Mutations of a minibinder against an MmcQ/YjbR family protein

The target is an MmcQ/YjbR family DNA-binding protein from Bacteroidota.

Target sequence: MTSYDFIIDLLYPLELRQRKMFGVDAYYIEDKMVFALREKNHNIIDNGIWIATTKQHHQKLKHTFKTIKPIETIGIKSWLMLPASSDIFEYEVQLLVHLIRMRSPLIGIIPKSQISKK

Starting binder, the first template: SEKERKIRKIRDDMYDFLQGTGEDLPEMTKENLKKVVRIIAEEEGLDLKDLDIDKFLKELLEFVGKEDPEIYELVKKILQ

Modelled complex:
Amino acid sequence: MTSYDFIIDLLYPLELRQRKMFGVDAYYIEDKMVFALREKNHNIIDNGIWIATTKQHHQKLKHTFKTIKPIETIGIKSWLMLPASSDIFEYEVQLLVHLIRMRSPLIGIIPKSQISKK
Amino acid sequence: SEKERKIRKIRDDMYDFLQGTGEDLPEMTKENLKKVVRIIAEEEGLDLKDLDIDKFLKELLEFVGKEDPEIYELVKKILQ
Repeated sequence: MTSYDFIIDLLYPLELRQRKMFGVDAYYIEDKMVFALREKNHNIIDNGIWIATTKQHHQKLKHTFKTIKPIETIGIKSWLMLPASSDIFEYEVQLLVHLIRMRSPLIGIIPKSQISKK
Repeated sequence: SEKERKIRKIRDDMYDFLQGTGEDLPEMTKENLKKVVRIIAEEEGLDLKDLDIDKFLKELLEFVGKEDPEIYELVKKILQ
């Protein structure tokens, strides 16, 4: 649970599945991984909402979100994030919710498999 | 053991990471993948001295190979 769990309420009645992984709370709508919530006591520059996306969408996302930035601590280049430290964080979370509700292709990755078997 | 349980959790987390970042895998380096393993291990509270990263990555590749042939081939290339 994070202090940004209000995004979950904003997405009602969309059915979210949560999976904890590598210190973040990842969220899925149907088979699509859409975002993760990160709130840790270290590497706090990466605290916020990690947005599952691909590089082809970055220019449109940077045009849409003023504070969107690369994730710094794990060296991936495909995902972007909204930093929780931003003065306009809650406004941009609402904009993200709008894109998710509209099923924007800018947001989300469909993984081939959700969970490995034993 | 508690160490074995943490290692399995780190493995599962690594598989989730690989699935969510598939676009990055063709350009990913072995050193960056090792960095991700270290980060996830620290997040799960495993002392890095208790983790043989090279052994872990070989076992991760075997695990992925049972689950997802496409990701397997990408990870195999990273680990060459």

All structures and binding effects described here are computed predictions, not measurements.

In round 1, E to L at position 23 and E to D at position 43 are predicted to weaken the association relative to the template. Binder E23 lies against target T54 and K55 and hydrogen-bonds to the K55 backbone, which a leucine side chain cannot do, while binder E43 only grazes the target. That bond may be the cost, but the variant cannot be placed reliably and neither mutation is tested alone.

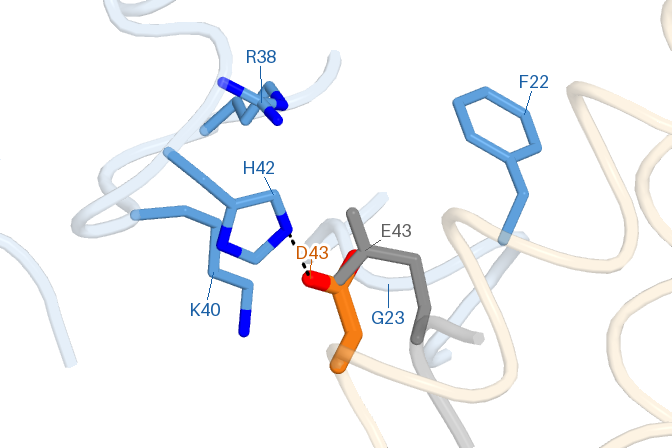
E to D at position 43 near target G23, K40 and H42, with the old side chain gray, the new one orange and target residues blue. Here and below, any dashes link polar atoms that lie close in one sampled model; only those that persist from model to model count as bonds in the text.

Round 2, E to W at position 44, gives a weaker predicted binder than the template. Binder E44 has no lasting target contact and the variant's position is uncertain, so contacts do not explain the result.

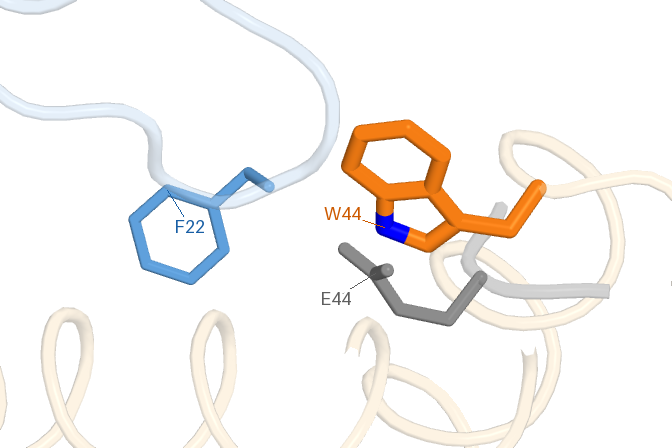
E to W at position 44, with target F22.

With D to A at position 16 and D to N at position 24, in round 3, predicted affinity falls far below the template's. Binder D16 forms a salt bridge with target R19, and binder D24 hydrogen-bonds to the target's K77 and S78. No dependable complex emerges, but removing either negative charge could undermine these interactions.

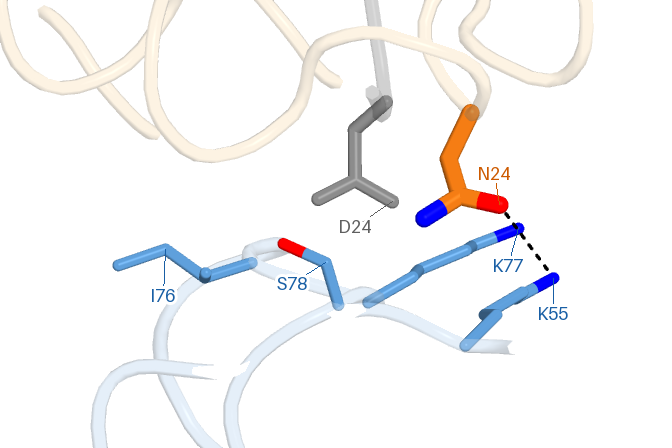
D to N at position 24, with target I76, K77 and S78.

Carrying T to F at position 21 and G to E at position 22, the round 4 binder is predicted to be stronger and becomes the template. Binder T21 touches only target I76, whereas the phenylalanine also reaches target F22, W50 and W79, apparently filling a hydrophobic patch. Binder E22 adds a salt bridge to target K112 where glycine had no steady contact. Either gain may outweigh the contacts that binder Q19 gives up.

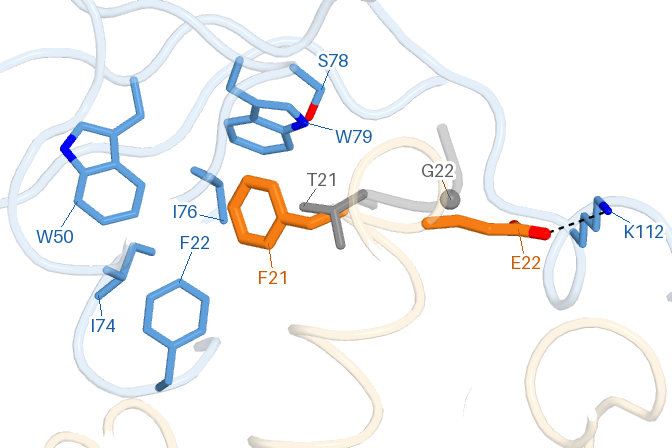
T to F at position 21 and G to E at position 22, with target F22, W50, I76, W79 and K112.

In round 5, Q to K at position 19 and F to N at position 21 weaken the modelled association relative to the template. Binder Q19 hydrogen-bonds to target S113, and binder F21 occupies the hydrophobic patch. The new arrangement is unclear, though a small polar amide seems a poor partner for that patch.

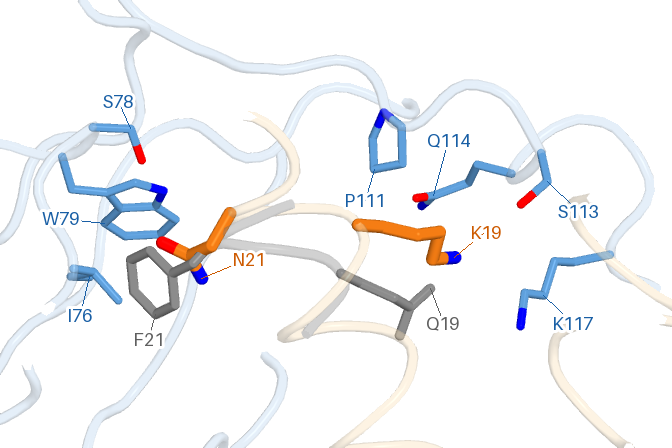
F to N at position 21 and Q to K at position 19, with target I76, W79 and S113.

Round 6, F to M at position 21 with E to T at position 44, yields a weaker predicted binder than the template. Methionine keeps target I76 and W79 but misses target F22 and W50, while binder position 44 has no steady contact either way. A flexible chain probably covers the patch less well than a ring, although round 2 shows that position 44 can matter too.

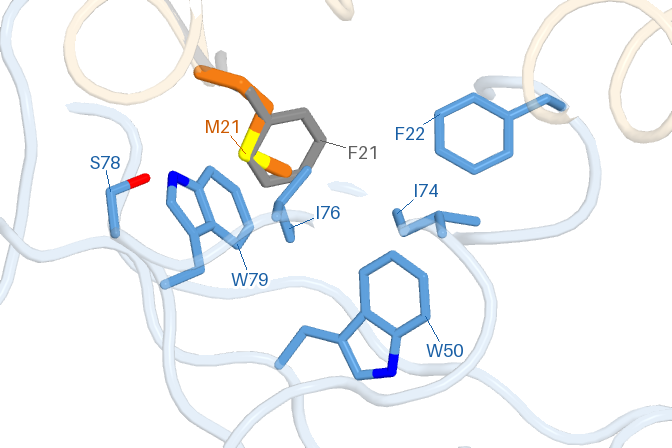
F to M at position 21, with target F22, W50, I76 and W79.

For D to R at position 13, in round 7, predicted affinity rises, and the variant becomes the template. The aspartate only brushes target K20 and F22. The arginine rests against target K20 and hydrogen-bonds to the backbone of target M21, plausibly because it is longer and can donate a bond to a carbonyl. Elsewhere, binder E43 gains a bond to the target G23 backbone, while binder E27 loses its salt bridge to target K55.

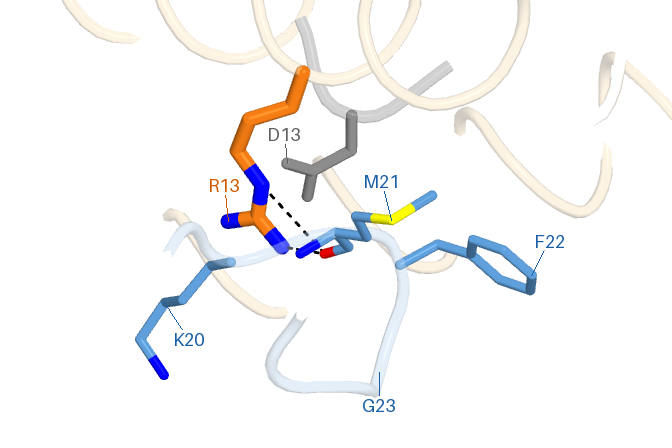
D to R at position 13, with target K20, M21 and F22.

Carrying F to Q at position 17, the round 8 binder is expected to be far weaker than the template. Binder F17 packs against target F22 and I74. Glutamine meets target M21 and F22, where its polar amide is probably unwelcome. Binder R13 also loses its backbone bond, and binder I40 parts from target F22.

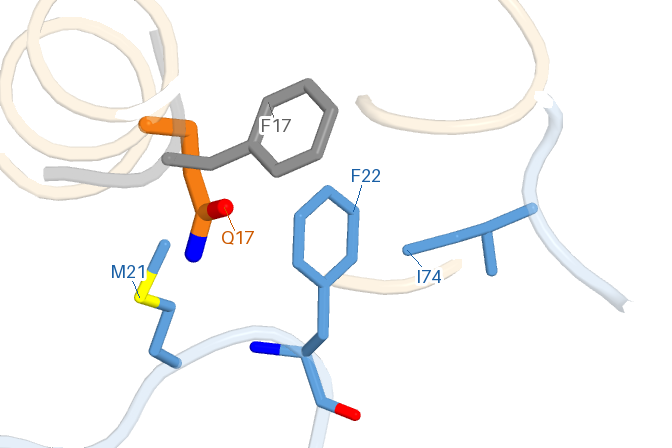
F to Q at position 17, with target M21, F22 and I74.

In round 9, R to K at position 13 and F to N at position 21 greatly weaken the predicted association relative to the template. The mutations replace both the arginine bonded to target M21 and the ring in the hydrophobic patch. No trustworthy placement results, but the parallel with round 5 casts suspicion on the asparagine.

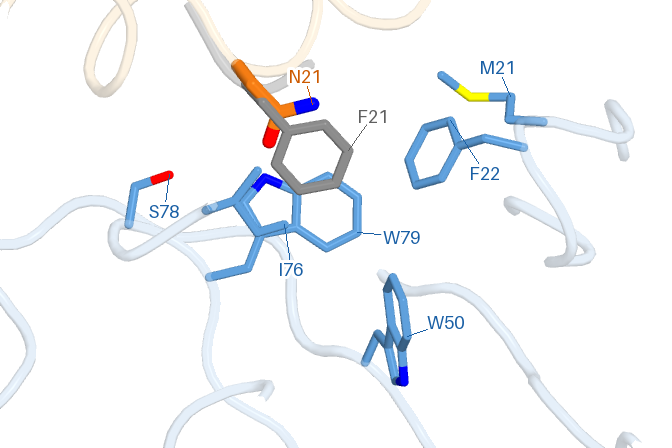
F to N at position 21, with target M21, F22, W50, I76 and W79.

Round 10, D to E at position 16 with D to V at position 24, produces a far weaker predicted binder than the template. Glutamate keeps the charge yet loses the salt bridge to target R19. Valine touches target I76 and W79 but cannot replace the hydrogen bonds to target K77 and S78. The binder shifts, suggesting that one or both aspartates hold it in register.

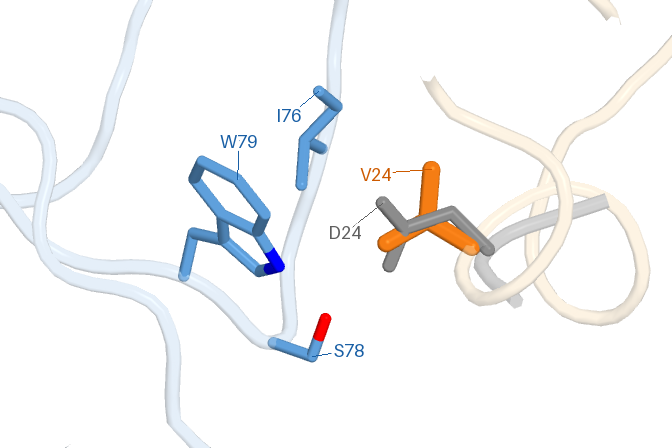
D to V at position 24, with target I76, S78 and W79 and the old binder laid onto the new pose.

With Q to L at position 19 and E to K at position 67, in round 11, predicted affinity stays about level, and the template is kept. Leucine gives up the glutamine's contact with target P111 and its hydrogen bond to target S113, packing against that serine instead. Binder position 67 has no steady contact either way, so the bond appears dispensable.

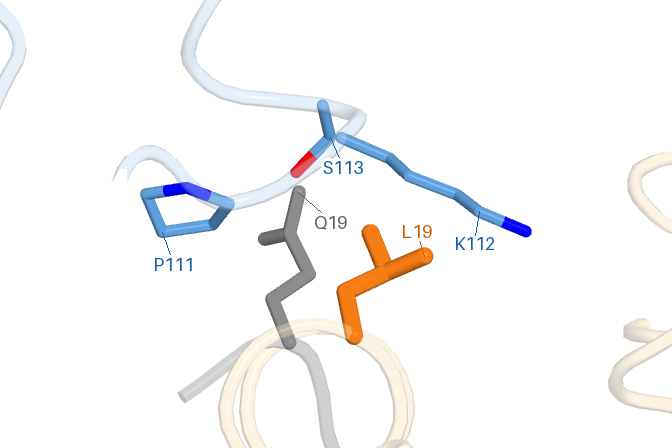
Q to L at position 19, with target P111, K112 and S113.

Carrying E to N at position 23 and V to L at position 36, the round 12 binder is predicted to be weaker than the template. The shorter, neutral asparagine loses the glutamate's hold on target T54, K55 and S78. Leucine keeps the valine's contact with target F22 but not with target I74. The binder moves, and either loss could be responsible.

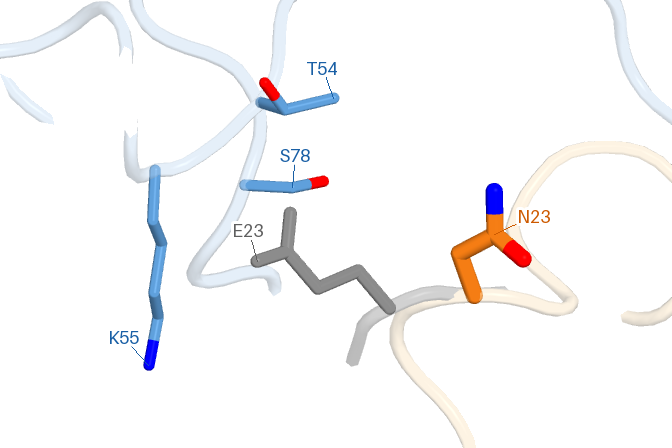
E to N at position 23, with target T54, K55 and S78.

In round 13, F to V at position 17 and E to D at position 70 strengthen the predicted association, and both enter the template. Valine keeps target F22 and trades target I74 for M21, while binder N32 picks up that isoleucine. Binder D70 preserves the salt bridge to target K112. Credit cannot be divided, but valine meets the same residues as glutamine in round 8, suggesting that nonpolar character matters more here than size.

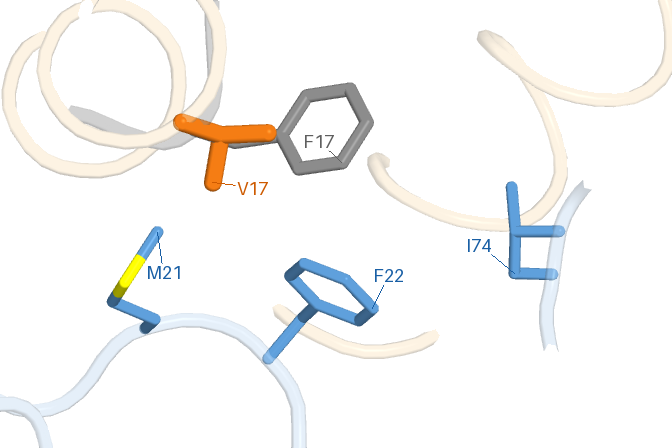
F to V at position 17, with target M21, F22 and I74.

Round 14, D to L at position 12 with I to K at position 40, gives a far weaker predicted binder than the template. Binder position 12 loses only a glancing contact with target I115. Binder I40 sits against target F22, whereas lysine merely skims target K20. Exchanging hydrophobic packing for a charge near a like charge is the likelier cause.

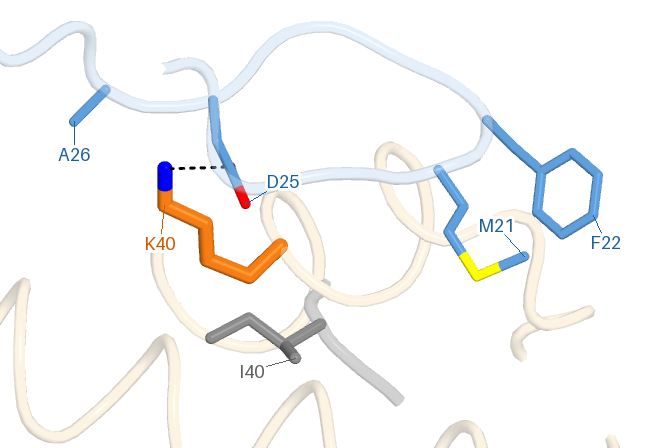
I to K at position 40, with target M21 and F22.

For D to E at position 24 with I to L at position 40, in round 15, predicted affinity falls steeply from the template's. Both mutations conserve chemistry, yet the variant finds no convincing position. The bonds to target K77 and S78 may need aspartate's exact reach, or target F22 may need isoleucine's shape.

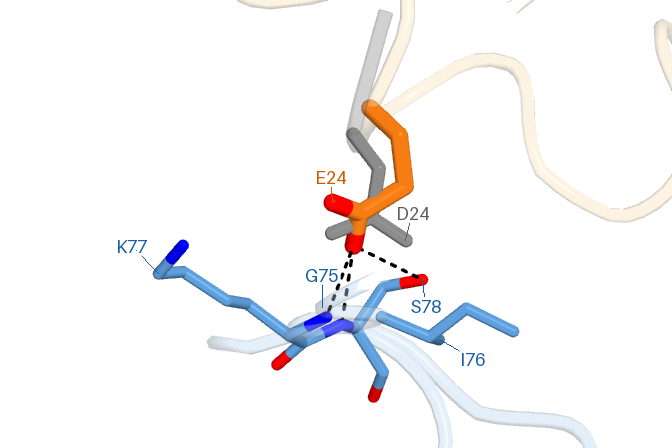
D to E at position 24, with target I76, K77 and S78.

Carrying G to T at position 20, the round 16 binder is predicted to be stronger and becomes the template. Glycine offers a backbone hydrogen bond to target W79, whereas threonine packs against target M33, probably filling space that glycine leaves empty. Binder E27 also regains its salt bridge with target K55.

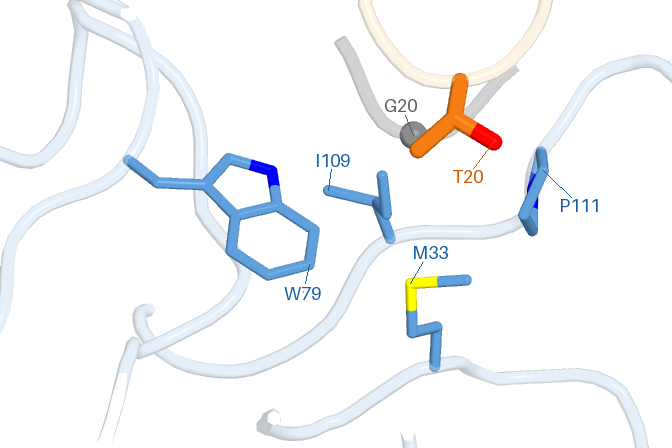
G to T at position 20, with target M33 and W79.

In round 17, R to I at position 13 weakens the predicted association relative to the template. Isoleucine cannot supply the arginine's hydrogen bond to the target M21 backbone and finds no stable contact. New interactions elsewhere, including a salt bridge from binder E43 to target K40, apparently do not compensate.

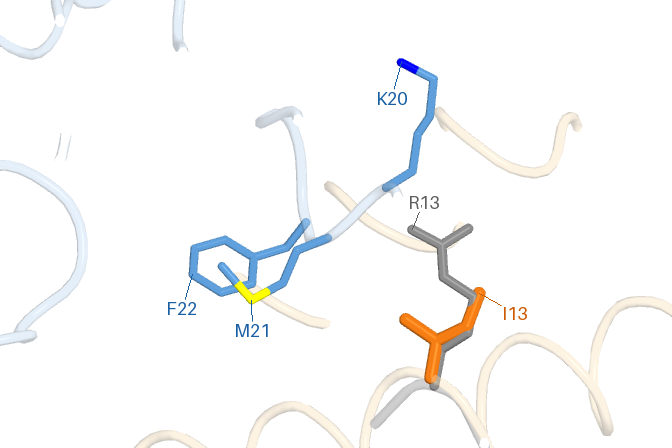
R to I at position 13, with target K20, M21 and F22.

The best design is the round 16 template, which carries R13, V17, T20, F21, E22 and D70 and is predicted to bind far better than the start, through a confidently modelled interface.

Final sequence: SEKERKIRKIRDRMYDVLQTFEEDLPEMTKENLKKVVRIIAEEEGLDLKDLDIDKFLKELLEFVGKEDPDIYELVKKILQ

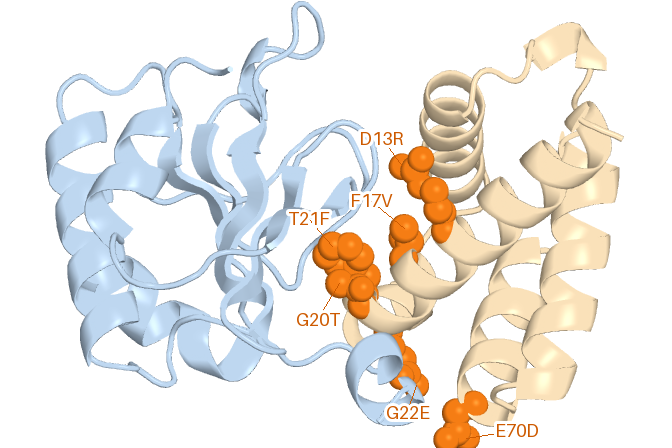
The whole final complex, with the target pale blue, the binder pale orange and side chains that differ from the start as orange spheres.

The predictions favor a binder whose first helix carries most of the interface: an aromatic ring at position 21 against target F22, I76 and W79, a nonpolar residue at 17, and threonine at 20 against target M33. On the second helix, binder V36 and I40 add hydrophobic cover for target F22. Around this core, the favored design pairs binder R13 with the target M21 backbone, binder D16 with target R19, binder E22 with target K112, binder E23 with the target K55 backbone, and binder D24 with target K77 and S78. Although much of the evidence comes from paired mutations, the predictions argue against polar side chains at binder positions 17, 21 and 40, isoleucine at 13, and replacing binder D16, E23 or D24, even with a close chemical relative.